Interviewer: The target is an AraC family transcriptional regulator from Actinomycetes.

Target sequence: MLSGIRSAGASVSQASLDPPWTIRFTGGAPLTMLTVISGGGSVILPDGTALGIGAGDTALVRGPDPFHLADDPASPRRVHRNHEIDCLEPDPVCGPDGAPPGAFPRHDGLRGDGLPATDLPTAGASNDGLPSEAPEGATTLIVAAYRATRSRHERLLRTLPPTLVLNEEQPENVFWLDAAKDALSRRHLPGGQALVDRVVDMGLVCSLACWFEQEGADAPAWYRGAVDPVTGPALEAVHRRPHEAWTVGALAARAGVSRALFAKRFTEVMGQSPLGYLTEWRMYTAEELLSDPDLSVAKVAGAVGYADPSSFSTAFKRLRGLSPREFRLRNMLSGPGAAPVSGTGSGHGS

Starting minibinder: MPKPKLLERDGNSWTFQLSEDVAVDITAERRDDGSRSATVIERYVDGEILYAYELNFHDVPASPEEVAERLARWLRFLNFLDGL

Computed backbone of the complex, before any changes:
């Protein structure tokens, strides 16, 4: 049931940092979530762009390019000999609990070798009293680093901008932030890791939802469709049971509206017809099933709602450019995940 | 969005159906200092436990209904992402 985005690949840390400070993220995580509990700073992107974050703010940063946080982006940089590595999973440098060897106590976080404590050649080099525009006192962060484990999670990541900053505000953010403050203090108690994992998942979902709501009509169609009271029930039905013989009438009934209203609204929101969307979703599902060598093409066809394997093969070839058998062979020759290389400009299913 | 369906209440314990196949049991406690906690068990309706944890509310008090509503929205969003 639960998403692979948050599963065993996530590493979560809390850090409390006295100015001046810099944290560098070099682990190449596909997605990093940063939440400021108290204090503030700036996210500094690979191109040098600085984005301010204060208490209650969350940043989502796509990898794999390194980036850093600093209390003051304008501070002079200093050379550091220490390395900080973003600990996506247990890393020999970071030790079994995600902290560097000889690192800070849990509550003090960063005592010279903080998580991730590699200072850039910038203002994090020493605590010499450099001025900061951030609130006085320590900055407390929650850092979650995610590793995508499924191809559709990779497709989600590509719909996001390289970086989001979500400023304080929404009731959902206040709720999960309140729970998060307590969860991290109890991480080492029985059941504490499960609580941390759940609270971090809440934070990710709240952050994505909040950002997409701010985007409004510019949000991805799949999100706008999911939250729309007419299209949402239909999308849920199609995604959960793509093999069923859905009709426009059956999908409209799930939304509690007329067939005409449903078809019009679905096209307005999704940019394609309901049955066109179903066909595309069936082909995406078939691509994933074709990676299982134990499933025949005929079984894949049945699993996505084609009674006739020849009809399935014809549709698949029309929509994907290869037959199902050719698609499977390409994956075998290229190894797992032989889906078109994306992230370098190749198109994805849309 | 459909609100979670209350299936049962027994004193300070609530059971909500969050989706067709997921339910949550919430046991709420109120402390003398006015803070609240909720013991939360997310599970399949057939009984298999998905998560068990305790939430403590320091700044924002939340009722079991509000907790269940947020969990239902989160579950729907995450299931949609998994189906995406």
């Amino acid at each position: 049931m639960l998403s692979g985005i948050r599963s065993a690949g996530a590493s979560v840390s809390q850090a409390s940092l006295d100015p001046p400070w810099t944290i560098r993220f070099t682990g190449g995580a596909p997605l990093t979530m940063l939440t400021v509990i108290s204090g503030g700073g700036s996210v500094i992107l690979p191109d040098g762009t600085a984005l301010g974050i204060g208490a209650g703010d969350t940043a989502l940063v796509r990898g794999p390019d390194p980036f850093h946080l600093a209390d003051d982006p304008a501070s002079p940089r200093r050379v550091h000999r220490n390395h900080e590595i973003d600990c996506l999973e247990p890393d020999p440098v970071c030790g079994p609990d995600g902290a560097p060897p000889g690192a800070f106590p849990r509550h003090d976080g960063l005592r010279g070798d903080g998580l991730p404590a590699t200072d850039l050649p910038t203002a994090g080099a020493s605590n010499d009293g450099l001025p900061s525009e951030a609130p006085e006192g320590a900055t407390t962060l929650i850092v979650a680093a995610y590793r995508a484990t499924r191809s559709r999670h990779e497709r989600l990541l590509r719909t996001l901008p390289p970086t989001l900053v979500l400023n304080e505000e929404q009731p959902e953010n206040v709720f999960w932030l309140d729970a998060a403050k307590d969860a991290l203090s109890r991480r080492h108690l029985p059941g504490g890791q499960a609580l941390v994992d759940r609270v971090v998942d809440m934070g990710l979902v709240c952050s994505l939802a909040c950002w997409f709501e701010q985007e409004g009509a510019d949000a991805p169609a799949w999100y706008r469709g999911a939250v729309d009271p007419v299209t949402g029930p239909a999308l849920e039905a199609v995604h959960r049971r793509p093999h069923e013989a859905w009709t426009v009438g059956a999908l409209a009934a799930r939304a509690g509206v007329s067939r005409a209203l449903f078809a019009k609204r679905f096209t307005e929101v999704m940019g394609q017809s309901p049955l066109g969307y179903l066909t595309e979703w069936r082909m995406y599902t078939a691509e994933e099933l074709l990676s299982d060598p134990d499933l025949s093409v005929a079984k894949v066809a049945g699993a996505v709602g084609y009674a006739d394997p020849s009809s399935f093969s014809t549709a698949f070839k029309r929509l994907r450019g290869l037959s199902p058998r050719e698609f499977r062979l390409r994956n075998m020759l290229s190894g797992p995940g032989a889906a078109p290389v994306s992230g370098t400009g190749s198109g994805h299913g849309s | 969005m459909p609100k979670p369906k209350l299936l049962e209440r027994d004193g300070n314990s609530w059971t909500f159906q969050l989706s067709e196949d997921v339910a949550v049991d919430i046991t709420a406690e109120r402390r003398d200092d006015g803070s609240r906690s909720a013991t939360v068990i997310e599970r399949y309706v057939d009984g298999e436990i998905l998560y068990a944890y305790e939430l403590n509310f320091h700044d924002v008090p939340a009722s079991p209904e509000e907790v269940a509503e947020r969990l239902a929205r989160w579950l729907r969003f995450l299931n949609f992402l998994d189906g995406l």

Designer: Every structure and outcome here comes from computation, with nothing measured in an experiment.

Interviewer: The first variant changes the binder's asparagine 56 to aspartate. What happens?

Designer: Asn56, on strand 5, hydrogen-bonds to the target's Asp182. The mutation is predicted to weaken binding. The aspartate loses that bond and only grazes target Asp178, probably because a negative charge is unwelcome beside two acids.

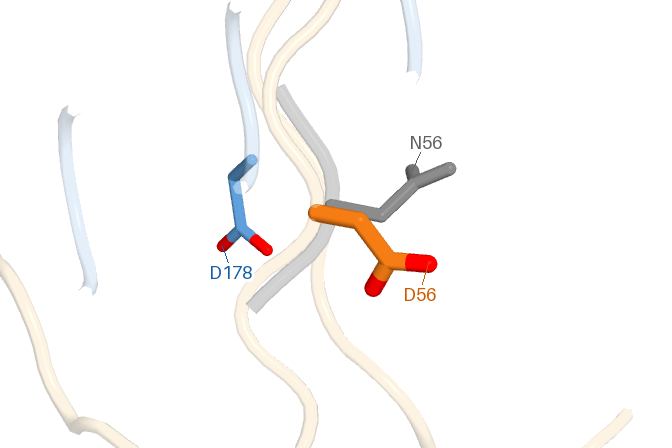
Asparagine 56 to aspartate near target Asp178, with the old binder overlaid on the new pose, the old side chain gray, the new orange and target residues blue. The close-ups each come from a single predicted structure, whose polar contacts are dashed; a bond that most other predictions lack is treated as absent in the text.

Interviewer: What about glutamate 42 to aspartate, phenylalanine 57 to tyrosine and aspartate 59 to asparagine together?

Designer: Binder Glu42, on strand 4, pairs with target Arg198. Phe57, on strand 5, rests on target Phe175, and the binder's loop residue Asp59 engages target Asp178 and Lys181. Predicted binding is about unchanged, so the starting design stays. All three positions lose steady contact, but the binder shifts and its helix finds new partners, which may compensate.

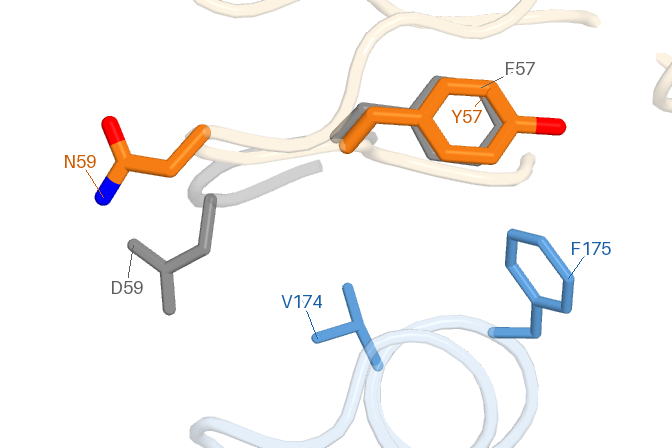
Aspartate 59 to asparagine and phenylalanine 57 to tyrosine, with target Val174 and Phe175.

Interviewer: And glutamate 54 to aspartate?

Designer: Glu54, on the binder's strand 5, holds target Arg186 through a salt bridge and a backbone hydrogen bond. This variant is a poorer predicted binder. Both links vanish, and the aspartate makes a backbone hydrogen bond with target Asp182, bringing like charges together. Reaching the arginine seems to need glutamate's length.

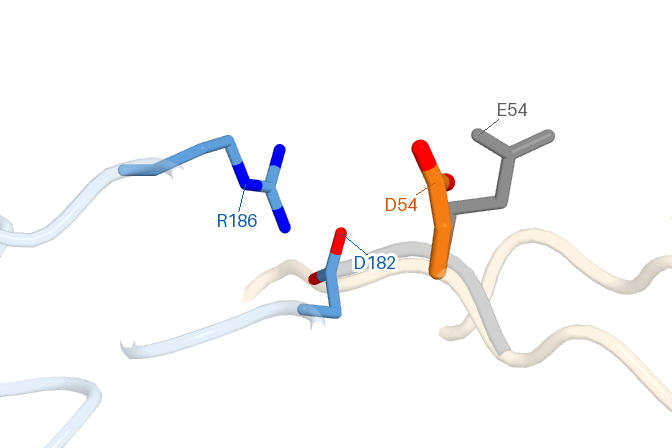
Glutamate 54 to aspartate, with target Asp182 and Arg186.

Interviewer: How does glutamate 42 to methionine fare?

Designer: It removes the acid that pairs with target Arg198, and is predicted to be harmless, though it is not kept. The methionine finds no lasting partner and the pose shifts. Both variants at this position suggest that the salt bridge is dispensable.

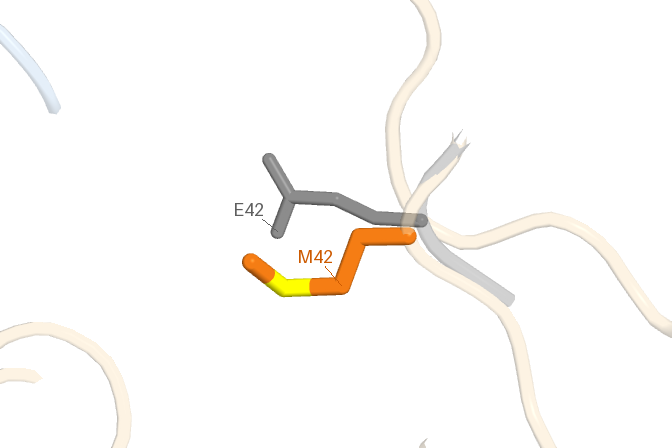
Glutamate 42 to methionine, with no target residue near enough to draw.

Interviewer: What does alanine 62 to proline do?

Designer: Ala62 sits in a binder loop, just brushing target Phe175. The mutation is predicted to be harmful. Proline makes no steady contact, and binder Phe57 comes off that same target ring. The stiffer loop may misplace the neighboring strand.

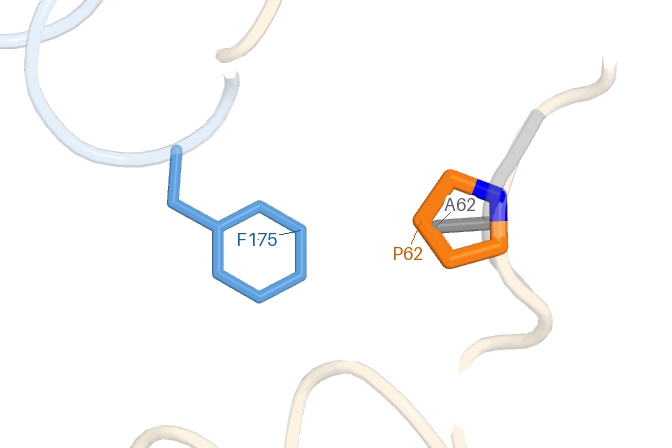
Alanine 62 to proline, with target Phe175.

Interviewer: And tyrosine 53 to arginine?

Designer: The binder's Tyr53, on strand 5, lies against target Leu195, Arg198 and Met202. Replacing it is predicted to weaken binding. The arginine turns to target Asp178 and Asp182, forming a salt bridge with the latter, and the binder moves. That charge pair apparently cannot replace the ring's packing.

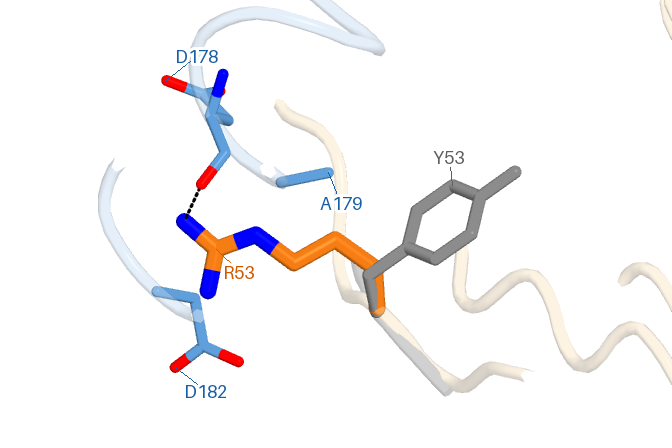
Tyrosine 53 to arginine, with target Asp178, Ala179 and Asp182.

Interviewer: What about leucine 78 to isoleucine?

Designer: Leu78, in the binder's helix, touches target Val205. The variant is a far better predicted binder and becomes the running best. Isoleucine keeps that contact and adds target Leu2, while binder Val60 settles against target Phe175 and Asp178. Branching closer to the backbone may fit this hydrophobic surface more snugly.

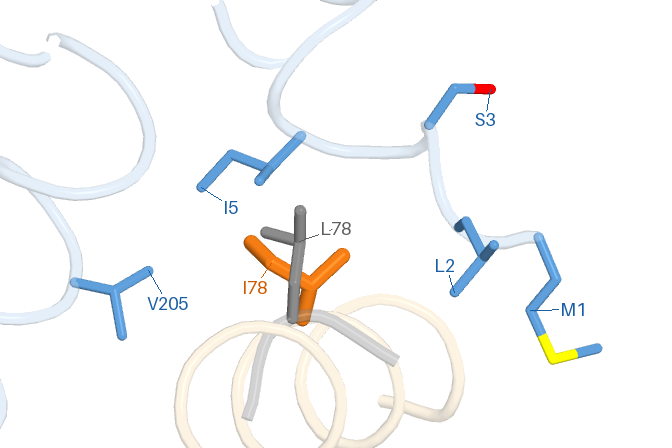
Leucine 78 to isoleucine, with target Met1, Leu2, Ser3, Ile5 and Val205.

Interviewer: On that background, what comes of leucine 55 to phenylalanine?

Designer: Binder Leu55, on strand 5, only skims target Arg186, Leu195 and Val199. The mutation is predicted to weaken binding greatly. The ring reaches target Phe175, Ala179 and Met202, but binder residues 57, 59 and 60 lose their packing against target Asp178. Its bulk may lever that stretch away.

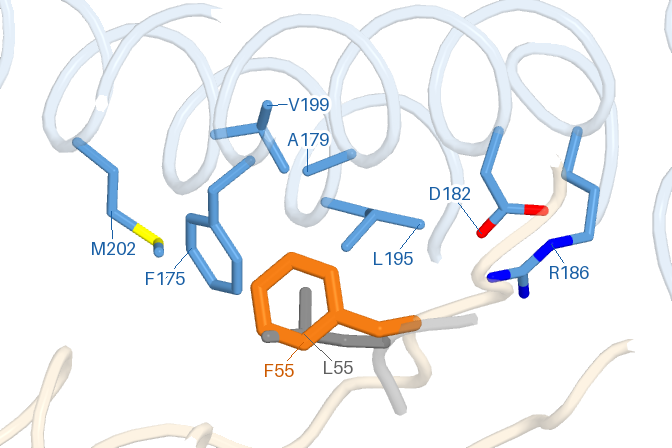
Leucine 55 to phenylalanine, among target residues including Phe175, Ala179 and Met202.

Interviewer: And leucine 55 to valine?

Designer: This shortens the same lightly touching leucine, and is predicted to be very harmful. No reliable pose emerges, so there are no contacts to interpret. Since both a larger and a smaller residue fare badly, leucine's particular shape probably matters, and it stays.

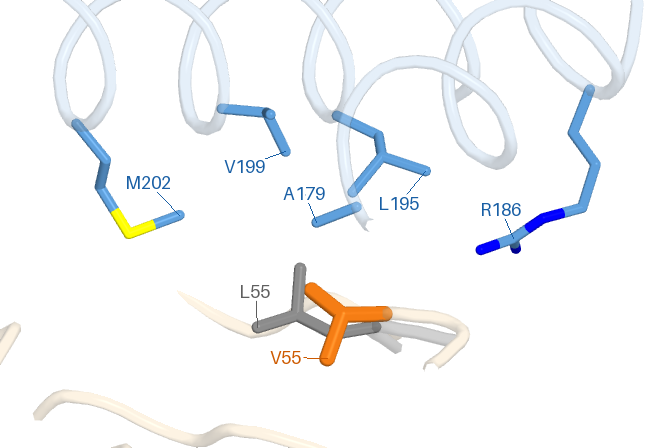
Leucine 55 to valine, overlaid on the earlier design's pose, with target Ala179, Arg186, Leu195, Val199 and Met202.

Interviewer: What happens with aspartate 59 to glutamate, glycine 83 to serine and leucine 84 to methionine?

Designer: Binder Asp59 lies against target Asp178. At the binder's tail, Gly83 grazes target Arg152, His239 and Trp281, while Leu84 rests on target Leu156. The set is predicted to strengthen binding, and all three join the running best. The glutamate forms a salt bridge with target Lys181, the serine hydrogen-bonds to target His239, and the methionine meets target Trp281. Any of these could help, and none can be credited alone.

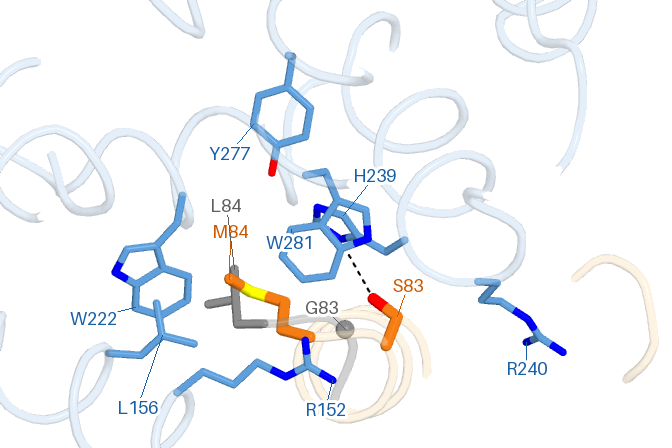
Leucine 84 to methionine and glycine 83 to serine, with target residues including Leu156, His239 and Trp281.

Interviewer: How about tyrosine 51 to arginine?

Designer: Tyr51, on the binder's strand 5, hydrogen-bonds to target Arg6 and leans on both it and target Arg198. The mutation is predicted to be helpful and is carried forward. The new arginine lies against Arg198 despite their like charges, so local contacts don't explain the gain. It may come from a shifted pose, which brings binder Met1, Pro2 and Leu55 onto target Ala209, Val227 and Met202, respectively.

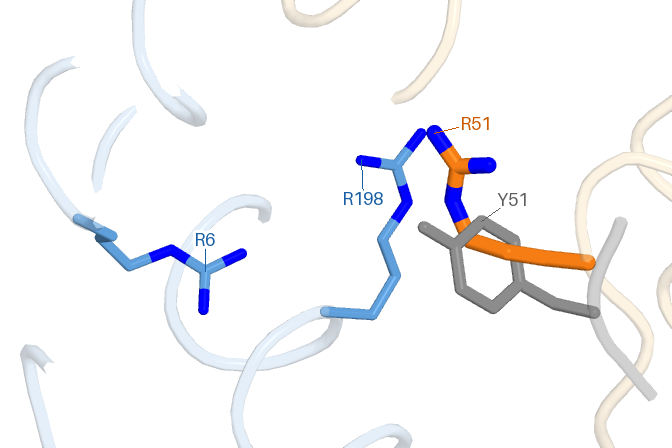
Tyrosine 51 to arginine, with target Arg6 and Arg198.

Interviewer: What of glutamate 8 to arginine, tyrosine 44 to arginine and serine 63 to threonine?

Designer: These sit on the binder's strand 1, strand 4 and a loop, none in steady contact with the target. The result is a much poorer predicted binder. The new residues find no partners either, but the pose changes and binder Glu20 loses its salt bridge to target Arg241. An effect on the binder's fold or charge is possible, though no single mutation can be blamed.

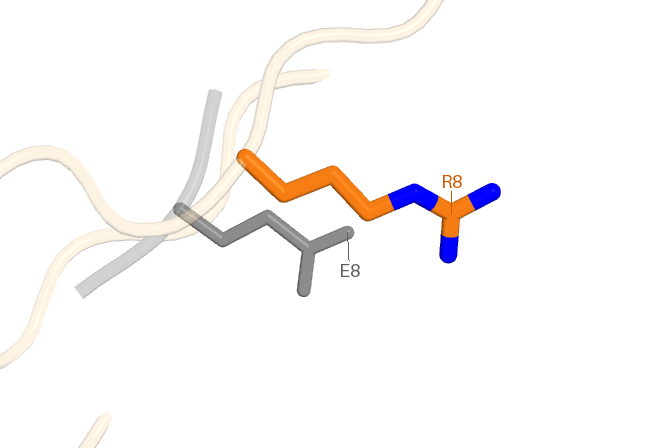
Glutamate 8 to arginine, with no target residue close enough to show.

Interviewer: And asparagine 79 to serine?

Designer: Asn79, in the binder's helix, makes a backbone hydrogen bond to target Arg240. Predicted binding stays about level, and the running best keeps asparagine. Serine retains that bond and adds another to the same arginine, which seems to contribute little.

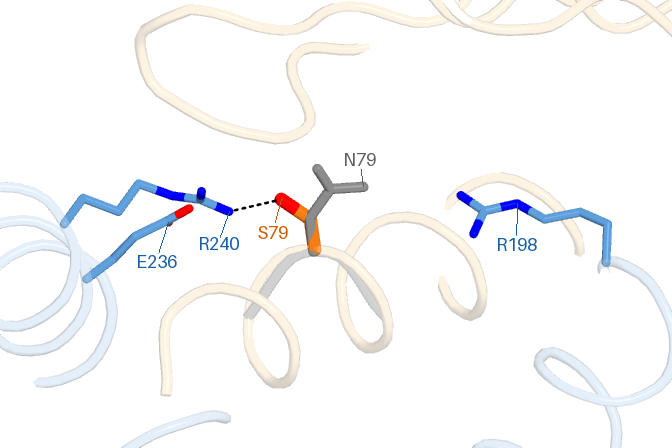
Asparagine 79 to serine, with target Arg198, Glu236 and Arg240.

Interviewer: What does valine 22 to glutamate do?

Designer: Val22, on the binder's strand 3, has no stable contact with the target. The mutation is predicted to weaken binding sharply. Glutamate has none either, yet the binder shifts, and its Met1, Pro2 and Glu20 lose contacts. Swapping a strand-favoring hydrophobic residue for a charged one may disturb the fold.

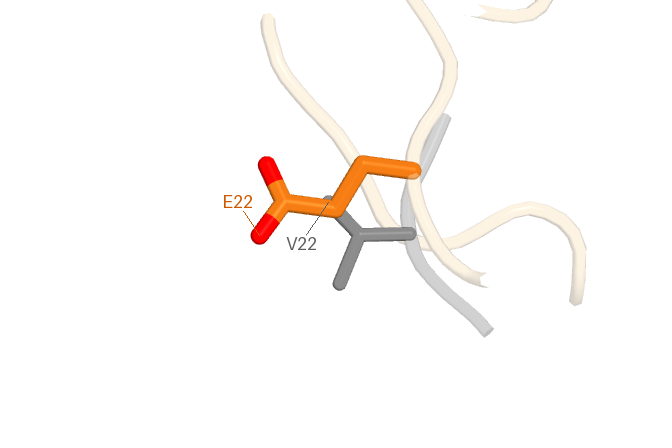
Valine 22 to glutamate, with no target residue within drawing range.

Interviewer: Which design comes out best overall?

Designer: The one carrying Arg51, Glu59, Ile78, Ser83 and Met84, a far better predicted binder than the start, with a confidently modelled interface.

Final sequence: MPKPKLLERDGNSWTFQLSEDVAVDITAERRDDGSRSATVIERYVDGEILRAYELNFHEVPASPEEVAERLARWLRFINFLDSM

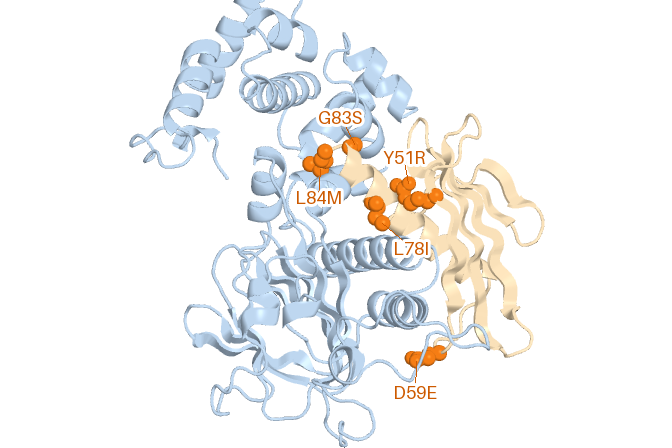
The whole final complex, with the target pale blue, the binder pale orange and side chains that differ from the start as orange spheres.

Interviewer: So what does this target want from a binder?

Designer: The predictions favor a hydrophobic helix face, with binder Trp74, Phe77 and especially Ile78 around target Val205, and binder Phe80 and Leu81 extending the patch. Along binder strand 5, they favor arginine over tyrosine at 51, an aromatic ring at 53, glutamate's length at 54, leucine at 55 and neutral asparagine at 56. Binder Phe57 and Val60 cover target Phe175, while binder Glu59, Ser83 and Met84 are favored as a group.

They disfavor an acid at binder position 56, beside target Asp178 and Asp182, as well as arginine at 53, resizing 55 and proline at 62. Charge changes away from the interface, as at binder position 22, also call for caution, since residues that make no steady contact can still cost much predicted binding.